Designing a minibinder for a cold shock domain protein

The target is a cold shock domain-containing protein from a Bdellovibrionales bacterium.

Target sequence: MALGRVKCFYSQQGYGFIEQNDGRPVYFHYTAWSEGGIPDRSIEGVDVDFDLLETSRGPEATNIRPLGRSGP

Starting binder: MLDLKKLKAVTEDQMASLMGEFRKNIDSPEVRKQLAELAELAAERNKKNSRVIELFKDFASVMSYASEDNRKFFKEVMKVVEEKLAQ

Here is the predicted structure of the unmutated complex.
């Protein structure tokens, strides 16, 4: 489990980057977003936890969960 | 059709679209050339702290882990981008 914040999301292209707490970027595809539906740019700036995967195209985030007052 | 000679600045949507194509076609010489040209144009036409430049740097960082060829490619592109930003 890793922690970060959504840095950007490009809804027309369906992907974005999370900035990890150490400053390193991680790619994500919208299907990794754990809440139902397709997210939009309102997710930019949201604190998240996620699973980090090493892929043939570099590190990628999966199982992305927004951190909120409702908790896990 | 994108005409790079007529762009005043590179937008985030333009960069994000081509970066997506790069990720889908990671070994395409044509897409690699197009991405390098767009990044260099962004360094030339945009402010050095623009979101487009930050986006490209983040993408380059992630994609450099994909292969040695990608690492070398982004190292060379970043060298040119940084030179243009320093001007």
């Amino acid at each position: 489990m890793a922690l970060g914040r959504v840095k950007c999301f490009y809804s027309q292209q369906g992907y974005g980057f999370i900035e990890q707490n150490d400053g390193r970027p991680v790619y994500f595809h919208y299907t990794a977003w754990s809440e139902g539906g397709i997210p939009d740019r309102s997710i930019e700036g949201v604190d998240v936890d996620f699973d980090l995967l090493e892929t043939s195209r570099g590190p990628e985030a999966t199982n992305i969960r927004p951190l909120g007052r409702s908790g896990p | 059709m994108l005409d790079l000679k007529k762009l005043k600045a590179v937008t985030e949507d333009q960069m994000a679209s081509l970066m997506g194509e790069f990720r889908k076609n990671i070994d395409s010489p044509e897409v690699r050339k197009q991405l390098a040209e767009l990044a260099e144009l962004a360094a030339e036409r945009n402010k050095k702290n623009s979101r487009v430049i930050e986006l490209f740097k983040d993408f380059a960082s992630v994609m450099s882990y994909a292969s040695e060829d990608n690492r070398k490619f982004f190292k060379e592109v970043m060298k040119v981008v940084e030179e243009k930003l320093a001007q």

All structures and binding outcomes here are computational predictions, and none has been measured.

Problem: Make a call on R23I in the binder's helix 1 with A66K in helix 3: keep, cut, or indifferent?

Solution: Cut; predicted binding worsens. Isoleucine still meets target Y27 and R57 but gives up R23's salt bridge to target E60 and hydrogen bonds to R57. K66 puts a positive charge beside that same target arginine. Either substitution could be responsible, and the starting design remains the parent.

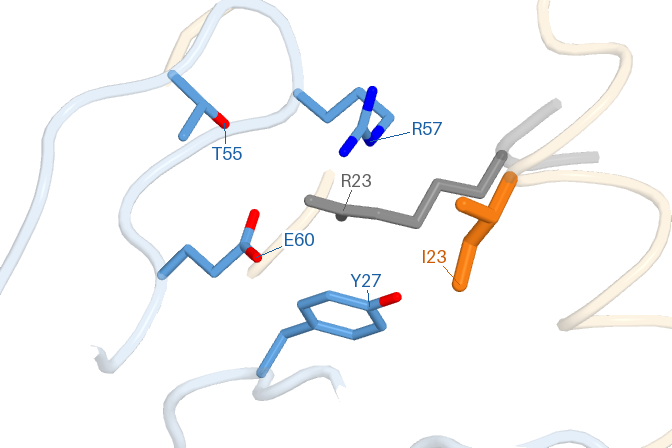
R23I near target Y27, R57 and E60, with the old side chain gray, the new one orange and target residues blue. Throughout, dashed lines are the polar contacts of just the one model drawn; the text counts only contacts that most of the models share.

Problem: Does E12M, in helix 1, leave binding unchanged?

Solution: No, predicted binding goes down. The parent's E12 rests against target Y10 and hydrogen-bonds to it. Methionine keeps only the nonpolar contact, suggesting that the carboxylate contributes.

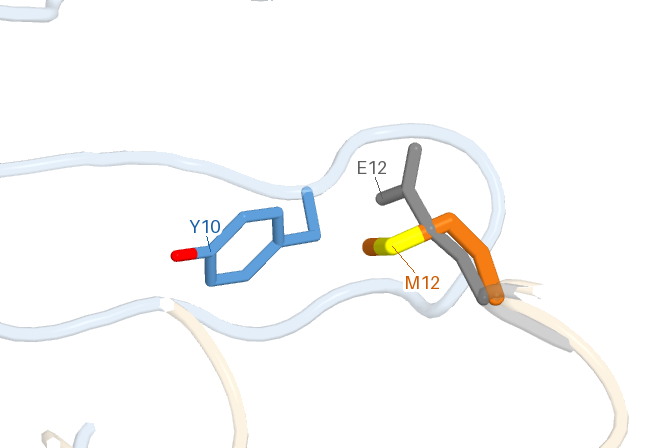
E12M beside target Y10, with the old binder laid onto the new pose.

Problem: If the parent acquires E12R, which way would binding move?

Solution: Downward, the prediction says. Arginine loses both interactions with target Y10 and brings a positive charge close to target R41, which probably repels it.

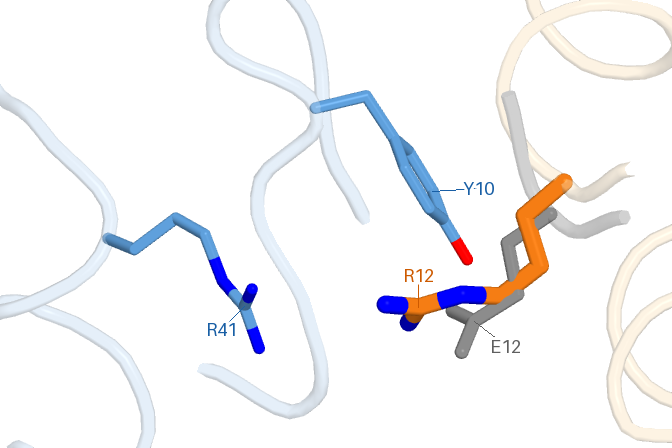
E12R with target Y10 and R41.

Problem: What happens to binding when the binder carries I26A, in the loop after helix 1, and L55I in helix 3?

Solution: Predicted binding stays about level. I26 only grazes target R57, so alanine has little to lose. Position 55 keeps target Y10 but lets go of F17. Contacts lost elsewhere may be offset by new ones, including binder F59 with target Y15. The parent is unchanged.

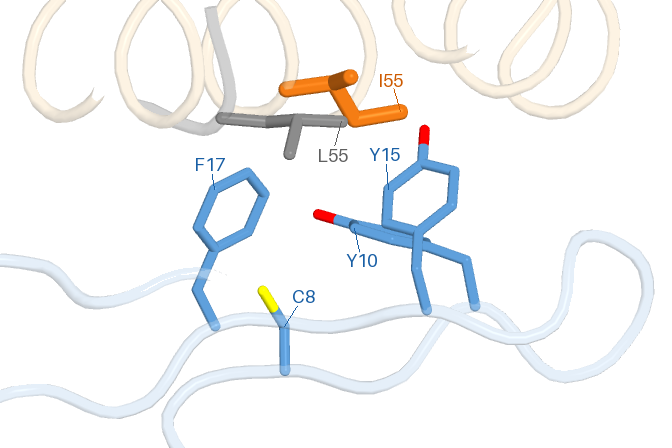
L55I among target C8, Y10, Y15 and F17.

Problem: Does combining E12L, R23D and A66W cost anything in binding?

Solution: Yes, the predicted loss is large. The mutant cannot be placed reliably on the target, so its contacts are unknown. It removes the side chains that bond to target Y10 and E60 and adds bulk where A66 meets target R57, but the blame cannot be divided.

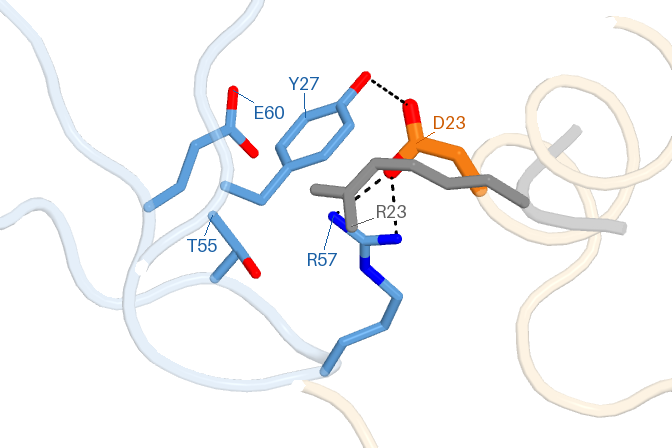
R23D with target Y27, R57 and E60.

Problem: Keep, cut, or indifferent: what is your call on R23E alone?

Solution: Cut; binding is predicted to worsen. Glutamate gains a salt bridge with target R57 and a hydrogen bond to Y27, but loses the bridge to E60. Binder M19 and V62 also shed contacts. Arginine's reach and charge seem to suit this site better.

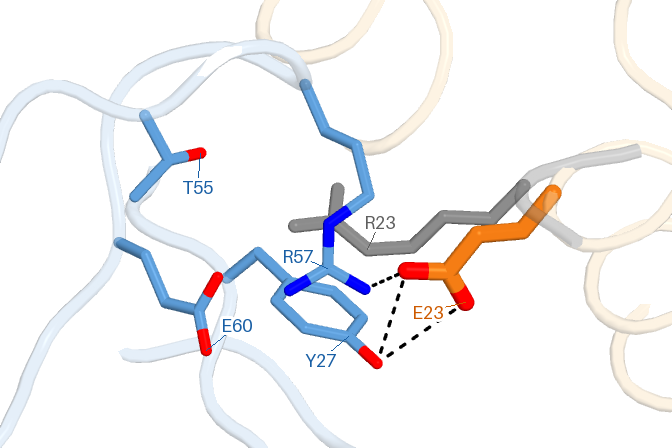
R23E with target Y27, R57 and E60.

Problem: Does L55I with A66E and, in helix 4, D69E leave binding unchanged?

Solution: No, computed binding falls. I55 again loses target F17, E66 lies against target R57 without forming a salt bridge, and position 69 stays clear of the target. L55I was tolerated earlier, which casts suspicion on A66E without isolating it.

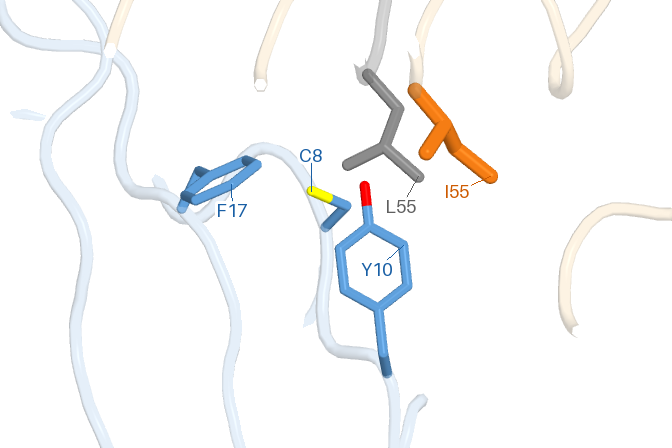
L55I beside target C8, Y10 and F17.

Problem: Suppose the parent acquires Y65D in helix 3. Which way would binding move?

Solution: Upward, by prediction. Aspartate touches target P59 just as tyrosine does, and no new contact explains the gain. A negative charge may suit a surface bearing target R24 and R57. This mutant becomes the parent.

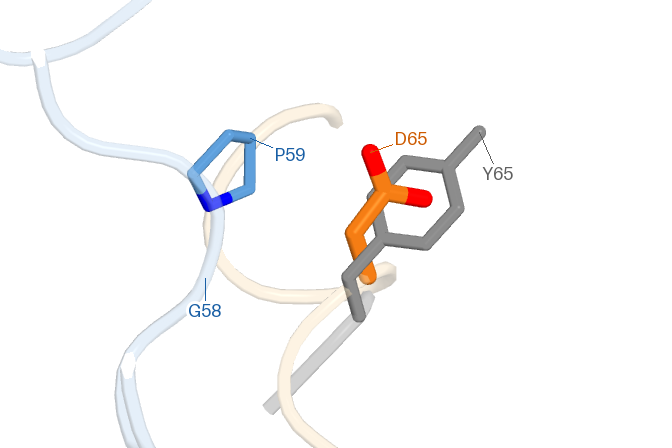
Y65D beside target G58 and P59.

Problem: What happens to binding when the new parent carries L55I and A66Y?

Solution: Predicted binding deteriorates. I55 adds target K7 and C8 to its neighbors, and Y66 reaches target S56 as well as R57. However, binder A16, D58 and S61 each lose a contact, so local gains may come at the expense of overall fit.

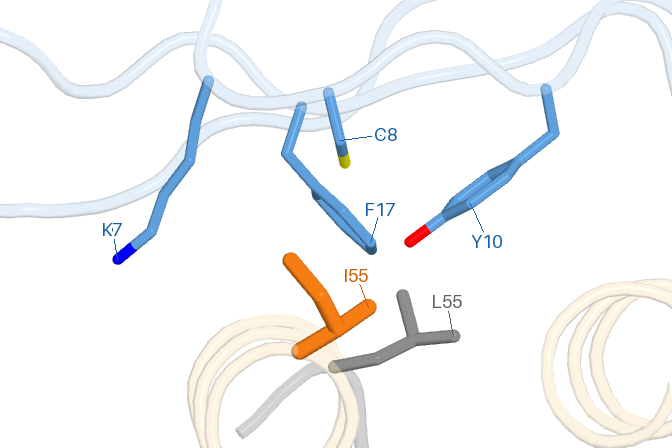
L55I among target K7, C8, Y10 and F17.

Problem: Is there a binding cost to R23K together with D58N and A66S in helix 3?

Solution: Yes, a large one is predicted. Lysine retains the charge but not the salt bridge to target E60. N58 loses aspartate's bridge to target K7 and its contact with F17, while S66 still touches target R57. The lost bridges are plausible causes, though neither is tested alone.

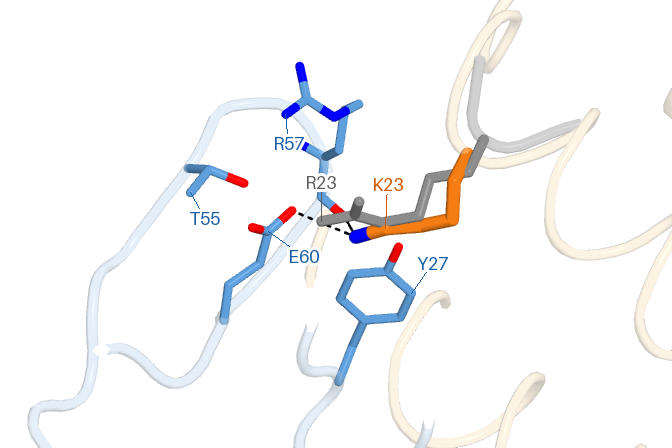
R23K with target Y27, R57 and E60.

Problem: Make a call on M19F in helix 1 with F59L and V62Q in helix 3: keep, cut, or indifferent?

Solution: Cut; modelled binding worsens. F19 reaches target Y15, F17 and Y27, where methionine only brushes Y15, and L59 keeps target F17. Q62 adds hydrogen bonds to the target backbone at R57 and P59. These gains do not explain the decline, though burying a polar amide in valine's largely nonpolar site may be costly.

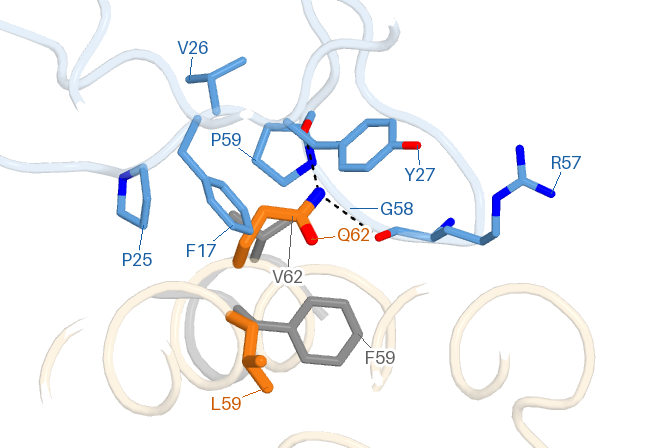
V62Q and F59L with target F17, P25, V26, Y27, R57 and P59.

Problem: Does E12Q leave binding unchanged?

Solution: No, predicted binding drops sharply, and no dependable bound arrangement emerges. In this parent E12 simply leans on target Y10. Glutamine is similar in shape but neutral, so the negative charge probably matters, consistent with E12M and E12R.

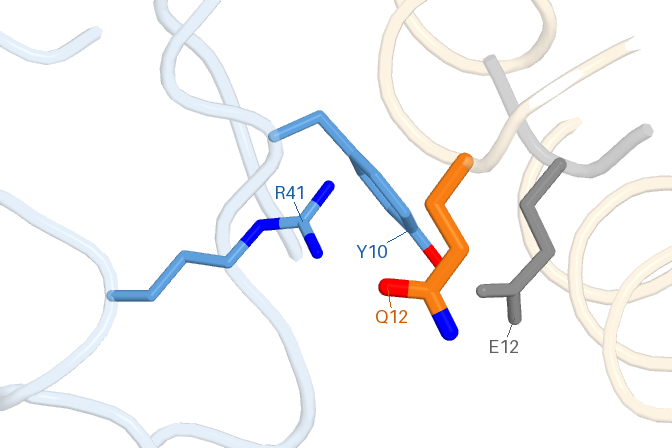
E12Q near target Y10 and R41, with the mutant laid onto the parent's pose.

Problem: If the parent acquires A16Y, S17K and G20R, all in helix 1, which way would binding move?

Solution: Downward, as computed. Y16 keeps alanine's contacts with target Y10 and Q13 and its backbone hydrogen bond to Y15, and also leans against Y15. Positions 17 and 20 remain peripheral. The contacts offer no clear cause; extra bulk or positive charge could be responsible.

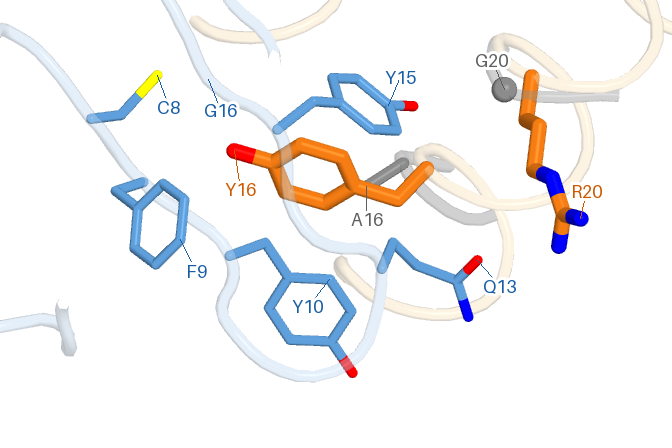
A16Y and G20R near target Y10, Q13 and Y15.

Problem: What happens to binding when the binder carries L55G and D58L?

Solution: Predicted binding improves. Glycine nearly abandons target Y10 and F17, and L58 gives up the salt bridge to target K7 while still touching K7, F17 and P25. Leucine may suit this largely nonpolar patch, and the space at 55 may help binder M19 reach target Y10, as it now does. Neither substitution is isolated, and both pass into the new parent.

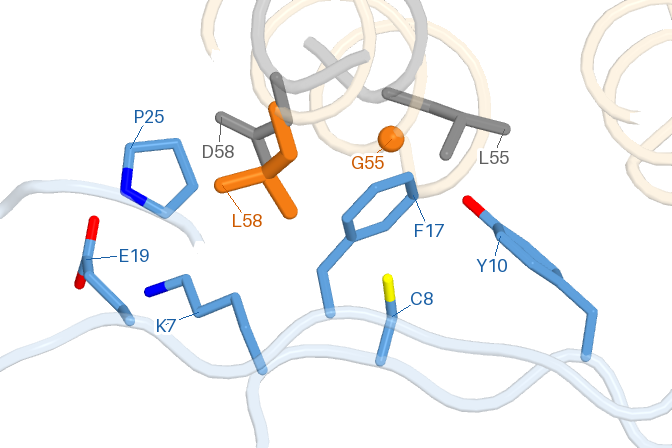
D58L and L55G among target K7, Y10, F17 and P25.

Problem: Does S28D, in the loop after helix 1, cost anything in binding?

Solution: No, predicted binding roughly holds. Neither side chain makes lasting contact with the target, so the added charge seems to have no partner. The parent keeps S28.

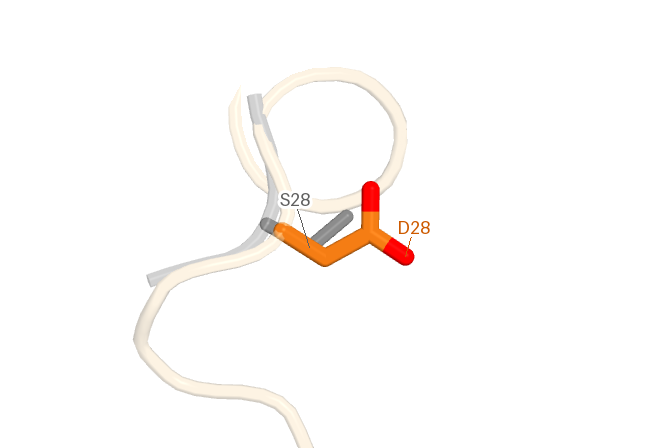
S28D, with no target residue close enough to be drawn.

Problem: What is your call on G55I with A66Y: keep, cut, or indifferent?

Solution: Cut; predicted binding is far worse. I55 presses against target C8 and Y10, and Y66 extends from target R57 to G58 and P59, hydrogen-bonding to the P59 backbone. Meanwhile binder D13 and A16 lose target Q13, and M19 loses Y10. The added bulk may displace helix 1.

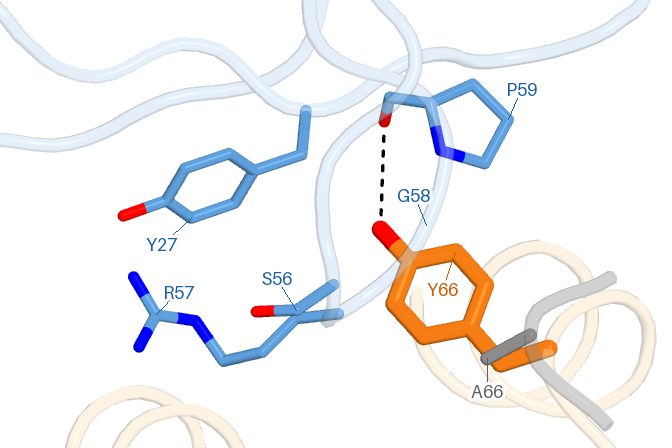
A66Y with target R57, G58 and P59.

Problem: Do A16T and K24D in helix 1, with I26M in the following loop, leave binding unchanged?

Solution: No, predicted binding goes up. T16 preserves alanine's interactions with target Y10, Q13 and Y15. Where K24 and I26 only skim target R57, D24 forms a salt bridge and M26 settles against it. Engaging that arginine plausibly helps, though credit cannot be assigned. All three substitutions are carried forward.

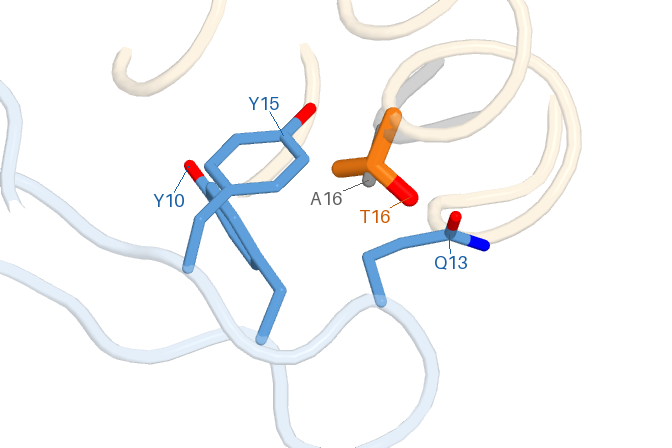
A16T with target Y10, Q13 and Y15.

Problem: Suppose this parent acquires G55I alone. Which way would binding move?

Solution: Steeply downward, by prediction, with no trustworthy placement on the target. G55 is only marginally in contact with target Y10 and F17. Isoleucine was tolerated here in an earlier mutant with D58, so the later interface, with L58, may no longer have room for it.

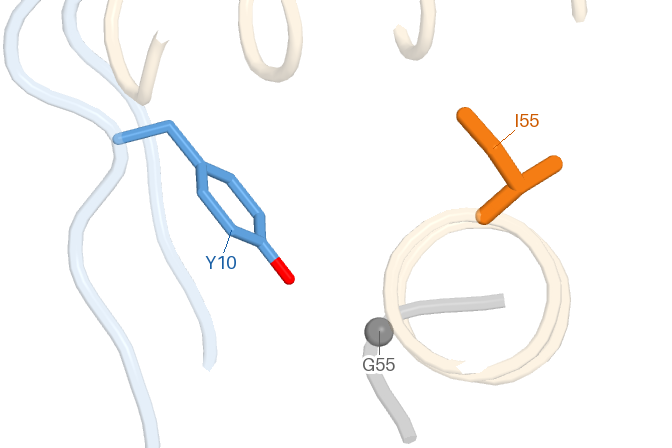
G55I beside target Y10, with the mutant laid onto the parent's pose.

Problem: What happens to binding when the binder carries R51Y and F59W, both in helix 3?

Solution: Predicted binding deteriorates greatly. R51 forms a salt bridge with target E44 despite lying against the like-charged R41, whereas tyrosine holds no contact. W59 still meets target F17, but binder S61 and V62 lose their hold on target P25, V26 and P59 between them. The lost bridge, the larger ring or both may be responsible.

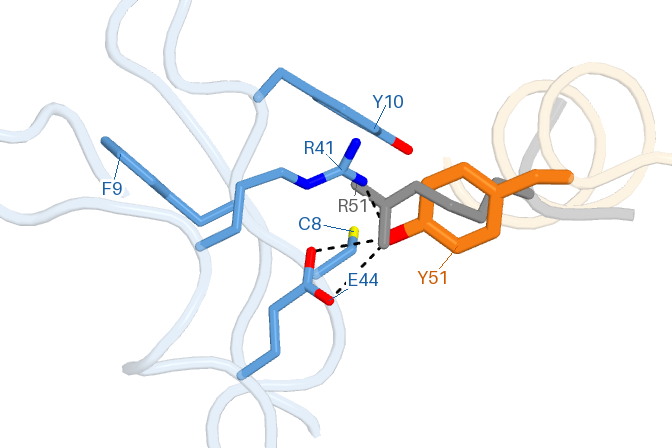
R51Y with target Y10, R41 and E44.

The best design carries A16T, K24D, I26M, L55G, D58L and Y65D, and is predicted to bind far better than the start.

Final binder: MLDLKKLKAVTEDQMTSLMGEFRDNMDSPEVRKQLAELAELAAERNKKNSRVIEGFKLFASVMSDASEDNRKFFKEVMKVVEEKLAQ

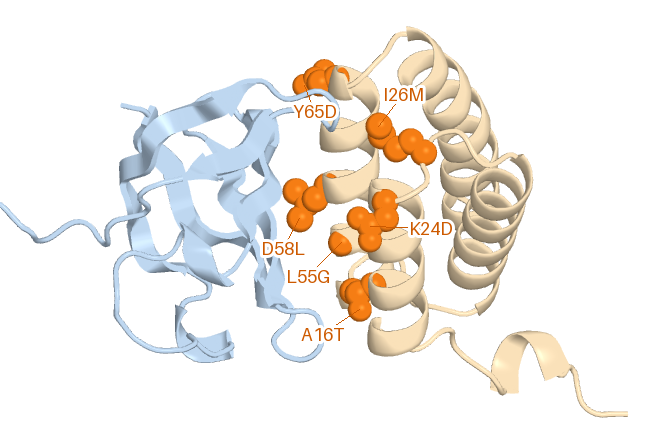
The final complex, with the target pale blue, the binder pale orange and side chains that differ from the start as orange spheres.

The predictions favor a nonpolar face on helix 3, with binder L58, F59 and V62 covering target F17 and nearby P25, and glycine at 55 alongside L58. On helix 1, they favor glutamate at 12 and a small residue at 16 against target Y10, with M19 against Y15.

Around this core, they favor matched charges: binder R23 with target E60, R51 with E44, D24 with R57, and D65 with R24, a salt bridge seen in the final complex. Binder M26, M63 and A66 give target R57 nonpolar neighbors.

They argue against replacing E12 or R23, or refilling position 55 with isoleucine. Larger residues at 59 and 66 are also suspect, though tested only in combinations. Extra contacts alone do not reliably improve predicted binding to this target.